Interviewer: A tryptophan sits in a loop of our target, a bacterial HxlR-like helix-turn-helix protein, and a nanobody is modelled against that loop and the nearby strands.

The target sequence is: MVILYHLKDWSKRYGELRKEMPGITEMTLSLQLKQLEECGLIARQVYGEKPPVKVVYSLNNFGKSFTPVLDAILNWGNEIAVQKGKYVKSIT

The starting nanobody is: EVQLVESGGGVVQPGGSLRLSCVASRIDVSYYNMAWYRQTPGNQRDWLATIGSPGKLKYADSVKGRFTVSRDNAKNTVYLQMNSLRPEDTALYYCRDLNLDYWGQGTLVTVSS

Predicted structure:
């Protein structure tokens, strides 16, 4: 889920994803990217015939259809924060 | 090798409109963050607009409301629609793939009366 959030709006190179998730190990990130690709949620584009190749990750069409779910989760979190702020204000 | 070829530049009067095209080869533009830049003589290239996922657009303040970036995946083309053109919009306009760091050769836009 966290990887999908980081790819929601913008395609990213592997290194960009690592920088955005500093607590993740390279092994965990690589495994999760592979699993998401195998599940059909993300696309992995490789450019270059000789090393070092450039690898770009993006949501594919199915993964993009998941965006409203991600947005709903984020909106729900923001509504809780607003409700807690409103609720705390009313009891103080 | 990735090639980005801009076209649609020309001479237009102030208040006019132009649509620039950026045709890509050897990549599918739908997978990449694509951007437009412009450059005037003696200056650095200025970022104008970026298009990412569908509906995800970002614009420089100087062009917001006047310029619109879009993409036609079937034609593998990125567009920059430029409206309400001003003399200060005169520049060489570039397309760029932000993920792969490739640039086009540019198309010249001249806005003069």
């Amino acid at each position: 889920m966290v990887i999908l959030y980081h790819l929601k709006d913008w395609s990213k190179r592997y290194g960009e994803l690592r920088k955005e998730m500093p607590g993740i190990t390279e092994m965990t990130l690589s495994l999760q990217l592979k699993q998401l690709e195998e599940c059909g949620l993300i696309a992995r584009q490789v450019y270059g015939e000789k090393p070092p190749v450039k690898v770009v990750y993006s949501l594919n069409n199915f993964g993009k259809s998941f965006t409203p779910v991600l947005d709903a989760i984020l909106n729900w979190g923001n509504e809780i924060a607003v409700q807690k702020g409103k609720y705390v204000k009313s009891i103080t | 090798e990735v090639q980005l070829v801009e076209s649609g530049g020309g001479v237009v009067q102030p208040g006019g409109s132009l649509r620039l095209s950026c045709v890509a080869s050897r990549i599918d533009v739908s997978y990449y963050n694509m951007a437009w830049y412009r450059q005037t003589p003696g200056n650095q290239r200025d970022w104008l607009a970026t298009i990412g996922s569908p509906g995800k657009l970002k614009y420089a303040d100087s062009v917001k409301g006047r310029f619109t970036v879009s993409r036609d995946n079937a034609k593998n083309t990125v567009y920059l629609q430029m409206n309400s053109l001003r003399p200060e919009d005169t520049a060489l306009y570039y397309c760029r793939d932000l993920n792969l760091d490739y640039w086009g050769q540019g198309t010249l836009v001249t806005v003069s009366s």

How should we read the comparisons?

Designer: Every structure and every effect on binding is computed, and none has been tested experimentally. Each candidate is made from the reference, the best design so far, and compared with it. Numbering is sequential along each chain and follows no antibody scheme.

Interviewer: Is predicted binding lower or higher after N33D in the binder's CDR1?

Designer: Much lower, so the reference stays. N33 rests against target W10 and S11 and hydrogen-bonds to the S11 backbone. With aspartate, no reliable pose emerges. Trading a hydrogen-bond donor for a negative charge may be costly in this particular sequence, but the cause is uncertain.

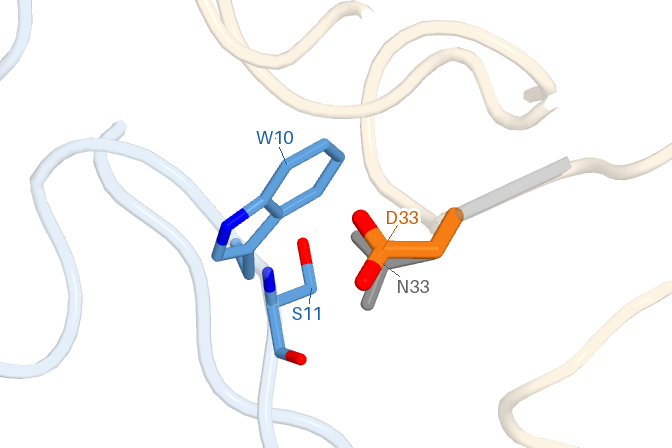
N33D overlaid on the reference pose, with the old side chain gray, the new one orange, and target W10 and S11 blue. Dashes in these pictures mark polar contacts in a single prediction; only those that persist from model to model count as bonds in the text.

Interviewer: If Y31R+L100I were made, would binding suffer?

Designer: Yes, it is predicted to suffer badly, and the pair is dropped. In the reference, Y31 of CDR1 lies against target A43 and Q45, and L100 of CDR3 against target Y47 and K54. The candidate cannot be placed with confidence, and neither mutation can be blamed alone.

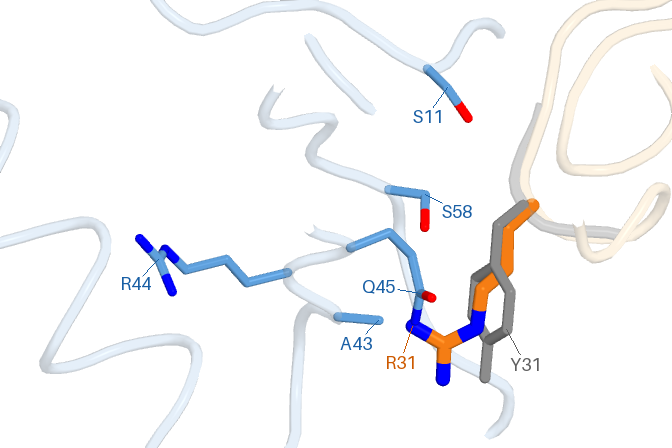
Y31R overlaid on the reference pose, near target S11, A43, Q45 and S58.

Interviewer: Is binding impaired by I27S?

Designer: Yes, severely in the prediction, so isoleucine stays. This CDR1 residue has no consistent contact with the target, yet serine leaves the binding pose uncertain. The contacts don't explain that. Perhaps the hydrophobic side chain supports the loop's shape.

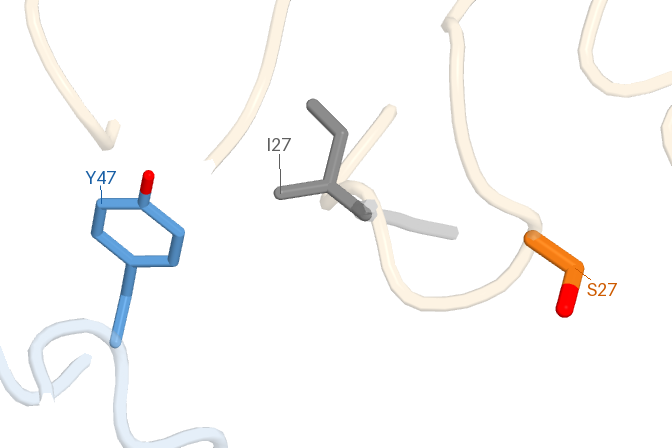
I27S overlaid on the reference pose, with target Y47.

Interviewer: Would you keep I51L+N99A+Y102W or drop it?

Designer: Drop it; predicted binding falls sharply. In the reference, I51 of CDR2 only grazes target W10. In CDR3, N99 hydrogen-bonds to the target's S11 backbone and Y102 leans on target Y47. Alanine cannot make that side-chain bond, but with three mutations and no dependable pose, the cause stays open.

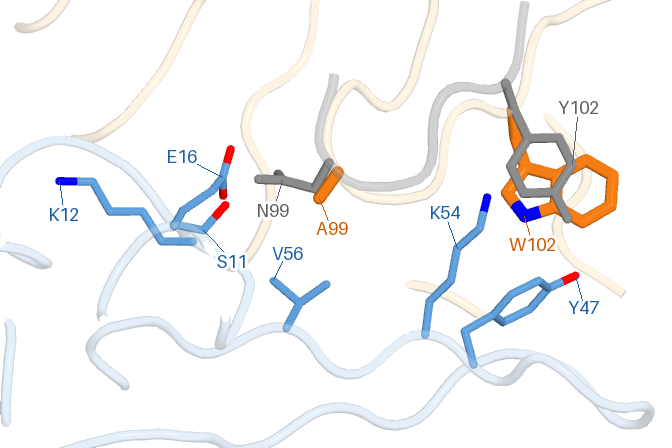
N99A and Y102W, with target S11, Y47, K54 and V56.

Interviewer: Does binding come out lower or higher with N33R+K58R+Y102K?

Designer: Far lower, as modelled, and none is kept. The mutations alter N33 beside target W10 and S11, CDR2's K58 at the fringe of W10, and Y102 against target Y47. Long, charged side chains may fit poorly here, though there is no trustworthy pose to show it.

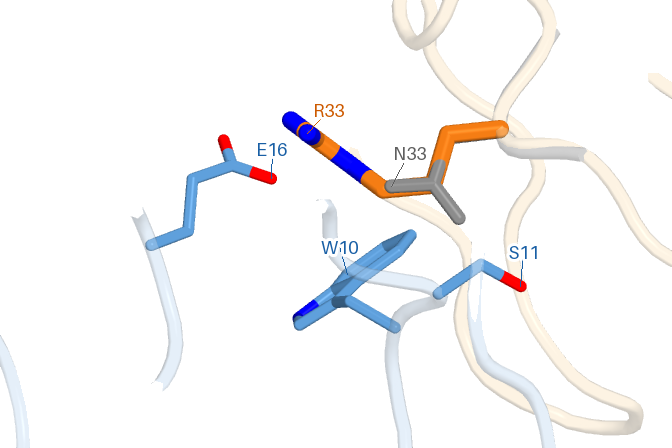
N33R overlaid on the reference pose, near target W10, S11 and E16.

Interviewer: Would binding suffer with Y31L+Y32F?

Designer: No, it is expected to hold about steady, and the reference is unchanged. L31 keeps the contacts with target S11, A43 and Q45, and adds packing and a backbone hydrogen bond to target S58. F32 covers target Q45 and V56 as tyrosine does, suggesting the hydroxyl is dispensable. Binder S53 loses hydrogen bonds to target K8 and D9, which may offset the gains.

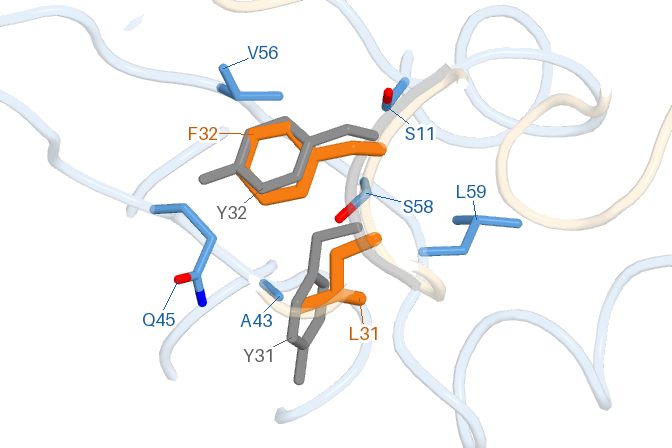
Y31L and Y32F, with target A43, Q45, V56 and S58.

Interviewer: Is binding impaired by Y32N?

Designer: Not at all; predicted binding is enhanced, and this becomes the reference. The ring's packing on target Q45 and V56 gives way to a hydrogen bond with target Y47. Neighbouring binder N33 gains hydrogen bonds to target S11, although framework V2 loses its hold on Y47. A small amide may let CDR1 settle into a better polar fit.

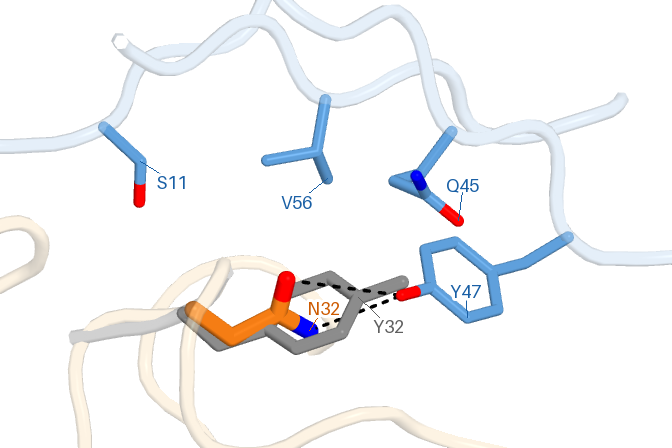
Y32N, with target S11, Q45, Y47 and V56.

Interviewer: Would you keep or drop K56M+L100V?

Designer: Drop it; modelled binding suffers. In CDR2, M56 still lies against target D9 and W10 but cannot form lysine's salt bridge with D9. V100 retains leucine's contacts with target Y47 and K54. The lost charge pair is a plausible cause, though it isn't isolated.

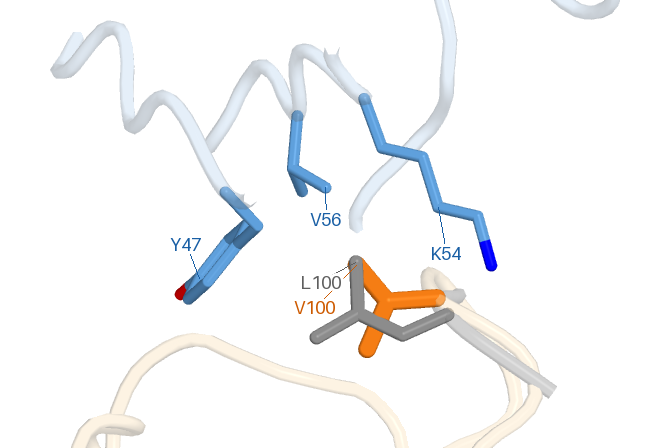
L100V, with target Y47, K54 and V56.

Interviewer: Is binding lower or higher after I27L+K56Y?

Designer: Lower, by prediction, so the reference stands. L27 just brushes target Y47, as isoleucine now does. Y56 keeps the packing on target D9 and W10, but the salt bridge goes again. Both replacements suggest that bulk cannot substitute for positive charge here, although each comes with a second mutation.

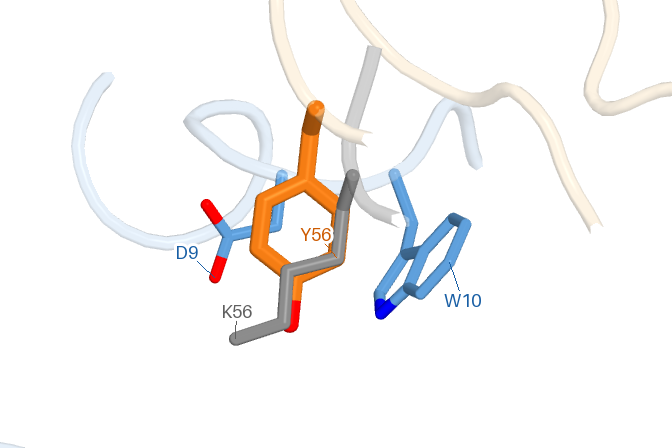
K56Y, with target D9 and W10.

Interviewer: If S53Y were made in CDR2, would binding suffer?

Designer: No, computed binding holds roughly steady, and the reference keeps serine. The tyrosine reaches target S58 and K64, hydrogen-bonding to K64 and the target's L59 backbone. Meanwhile binder Y31 loses target A43, and binder N33 loses some contact with target S11. The new contacts seem to be paid for elsewhere.

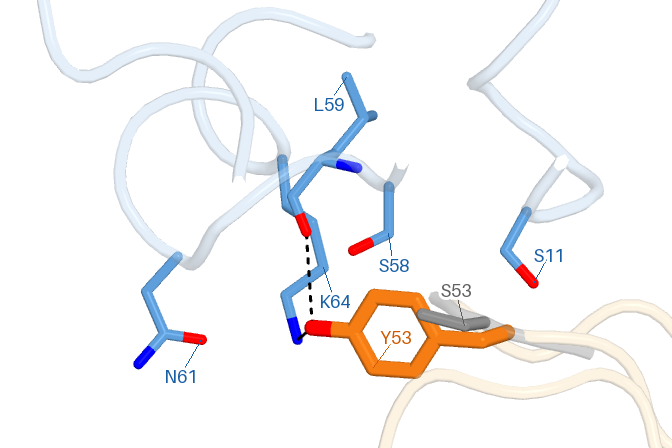
S53Y, with target S11, S58, L59 and K64.

Interviewer: Does Y31L+S53G impair binding?

Designer: No, it is predicted to enhance it, and both mutations enter the reference. L31 again gains packing and a backbone hydrogen bond at target S58. Binder position 53 exchanges backbone bonds with target W10 and S11 for bonding to target K64, which the backbone of binder S30 also reaches. Glycine's flexibility may permit this shift. L31's earlier appearance has different neighbours, so the credit belongs to the pair.

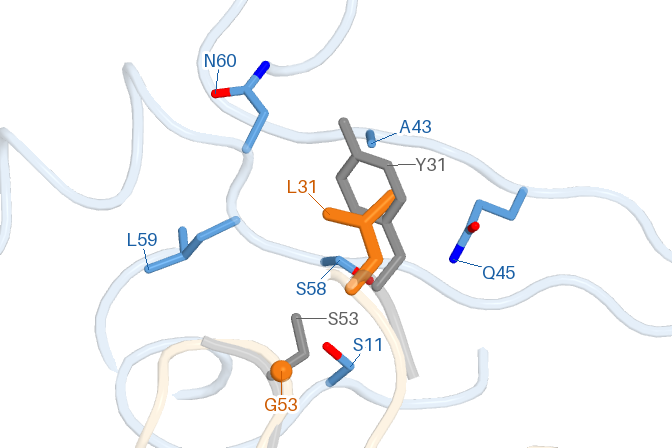
Y31L and S53G, with target S11, A43, Q45 and S58.

Interviewer: Would you keep L31I+T50I+L100F?

Designer: I would drop it; predicted binding is far weaker. I31 loses target S58, while I50 in CDR2 meets target W10 as threonine does. F100 spreads onto target Q45 and V56 but loses the backbone hydrogen bond to target K54. The bonds from binder S30 and G53 to target K64, and from binder N32 to target Y47, also go. The altered shapes may together push the loops out of position.

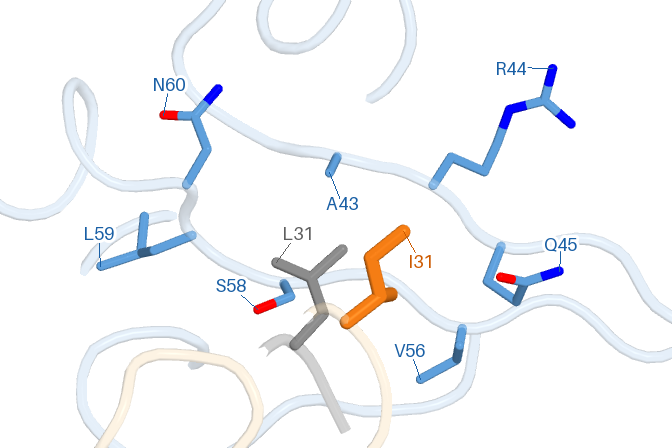
L31I, with target A43, Q45, V56 and S58.

Interviewer: Is binding lower or higher with G52I?

Designer: Much lower in the prediction, so glycine stays. G52 of CDR2 makes only glancing contact with target D9 and W10, and the isoleucine candidate finds no convincing pose. A branched side chain may not fit, or the loop may need glycine's backbone freedom.

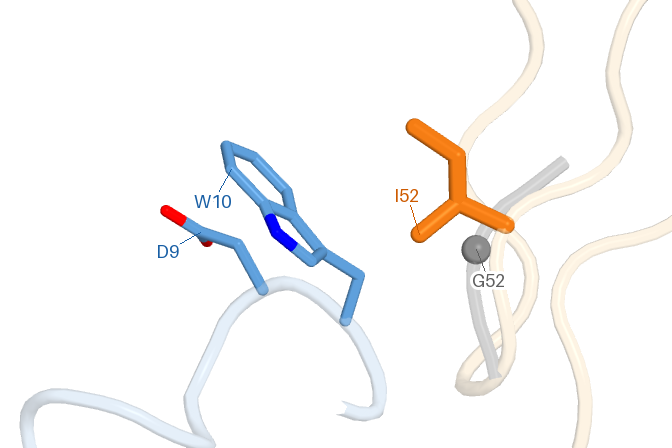
G52I, with target D9 and W10.

Interviewer: Would P54A make binding suffer?

Designer: Yes, it is expected to, and the reference keeps proline. This CDR2 residue nestles against target K8, D9 and W10, whereas alanine reaches only D9. It seems to give up contact with nothing in return.

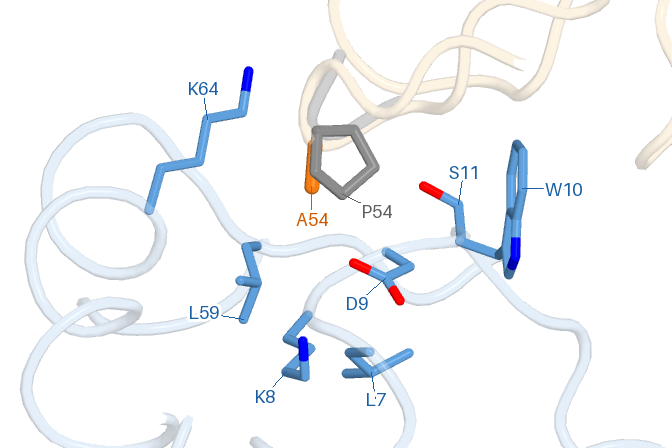
P54A, with target K8, D9, W10 and K64.

Interviewer: Is binding impaired by L100I alone?

Designer: Not at all; modelled binding improves, making this the reference. Isoleucine keeps the packing on target Y47 and K54 and the backbone bond to K54, while binder V2 returns to Y47. A subtly better fit is the likely reason. It also suggests that the loss with Y31R+L100I comes from the arginine or from that earlier sequence context.

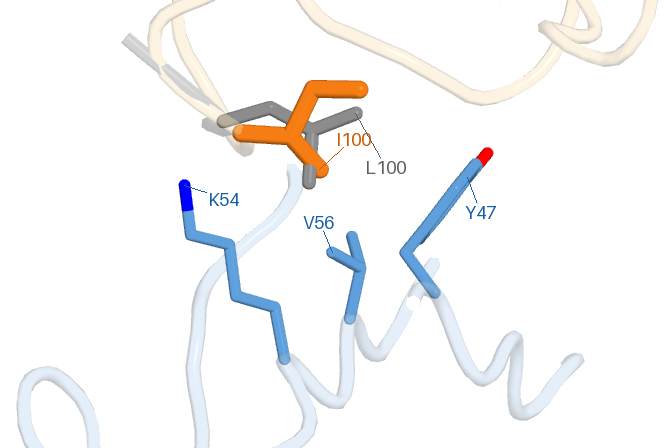
L100I, with target Y47, K54 and V56.

Interviewer: Would you keep N99Q or drop it?

Designer: Drop it; predicted binding weakens. Glutamine still touches target V56 but loses both the packing on target S11 and the hydrogen bond to its backbone. The extra methylene probably carries the amide out of position.

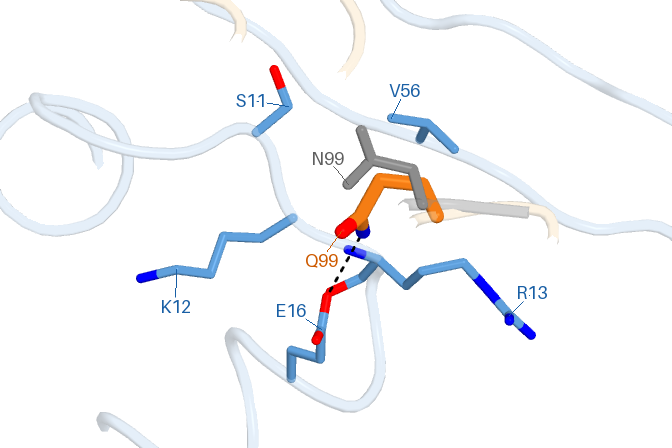
N99Q, with target S11, R13 and V56.

Interviewer: Is binding lower or higher after N33D+P54S+N99V?

Designer: Far lower, as computed, so the reference holds. All three original residues contact the target loop around W10 and S11, and the candidate has no reliable placement. Valine cannot supply asparagine's side-chain hydrogen bond, but this comparison doesn't separate the mutations.

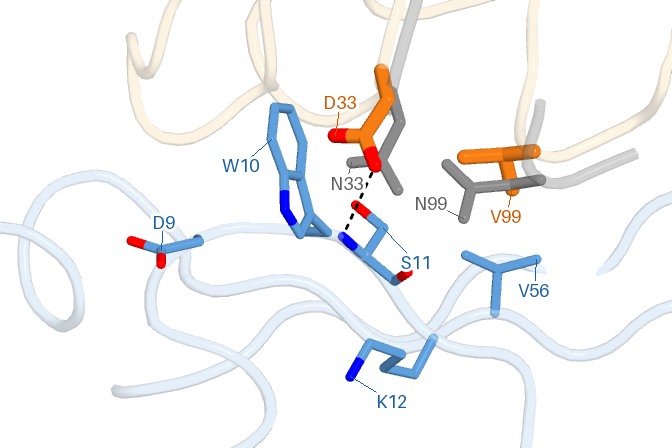
N99V and N33D, with target W10, S11 and V56.

Interviewer: If S30N+N33D+P54S were made, would binding suffer?

Designer: No, it is actually predicted to improve, and all three are carried forward. N30 in CDR1 adds side-chain hydrogen bonds to N61 and K64 on a target helix. D33 keeps asparagine's contacts with target W10 and S11. S54 packs less widely than proline but, unlike alanine, hydrogen-bonds to the target's D9 backbone.

No single mutation earns the credit. N33D alone is very damaging in the starting model, so its effect appears to depend on context. The preceding candidate shares D33 and S54, which points to N99V, the absence of N30, or both as its problem.

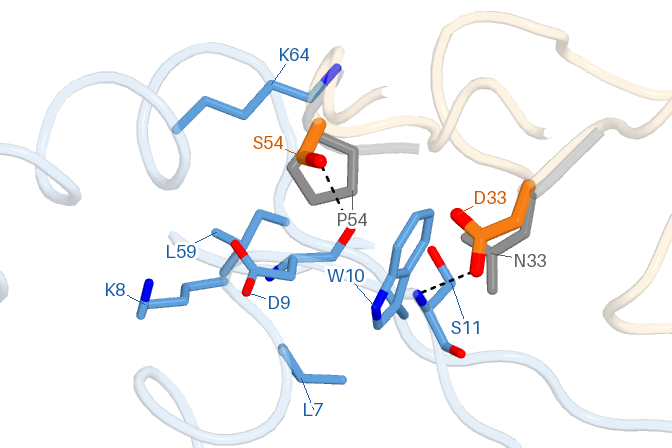
P54S and N33D, with target D9, W10, S11 and K64.

Interviewer: Which design comes out best overall?

Designer: That one, carrying S30N+Y31L+Y32N+N33D+S53G+P54S+L100I. Its predicted binding is far better than the starting nanobody's, and its interface is modelled with confidence.

Its sequence is: EVQLVESGGGVVQPGGSLRLSCVASRIDVNLNDMAWYRQTPGNQRDWLATIGGSGKLKYADSVKGRFTVSRDNAKNTVYLQMNSLRPEDTALYYCRDLNIDYWGQGTLVTVSS

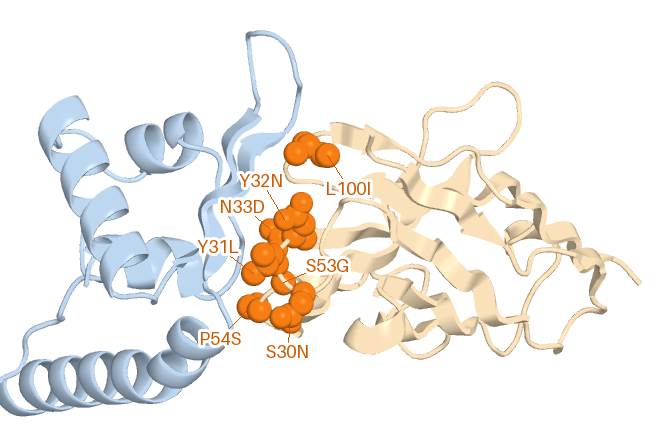
The whole final complex, with the target pale blue, the binder pale orange, and side chains that differ from the start as orange spheres.

Interviewer: What does this target want from a binder?

Designer: At the target's D9, W10 and S11 loop, the predictions favor short polar side chains that hydrogen-bond to the backbone, as binder D33, S54 and N99 do. They also favor a positive charge at binder position 56, where lysine pairs with target D9 and joins binder T50 and K58 around target W10.

Along the target's strands, they favor aliphatic side chains of particular shapes: binder L31 against target A43, Q45 and S58, and binder I100 against target Y47 and K54. Small amides complete the fit, with binder N32 bonding to target Q45 and Y47, and binder N30 to the target helix at N61 and K64. Binder G53 meets that same lysine through its backbone. L31 and G53 are supported as a pair, and N30, D33 and S54 only as a set.

In the binder, the predictions argue against serine at 27, bulk at 52, alanine at 54, replacing N99, and losing the charge at 56. They give no reward for adding large aromatic rings, favoring instead modest side chains that preserve the surrounding hydrogen bonds.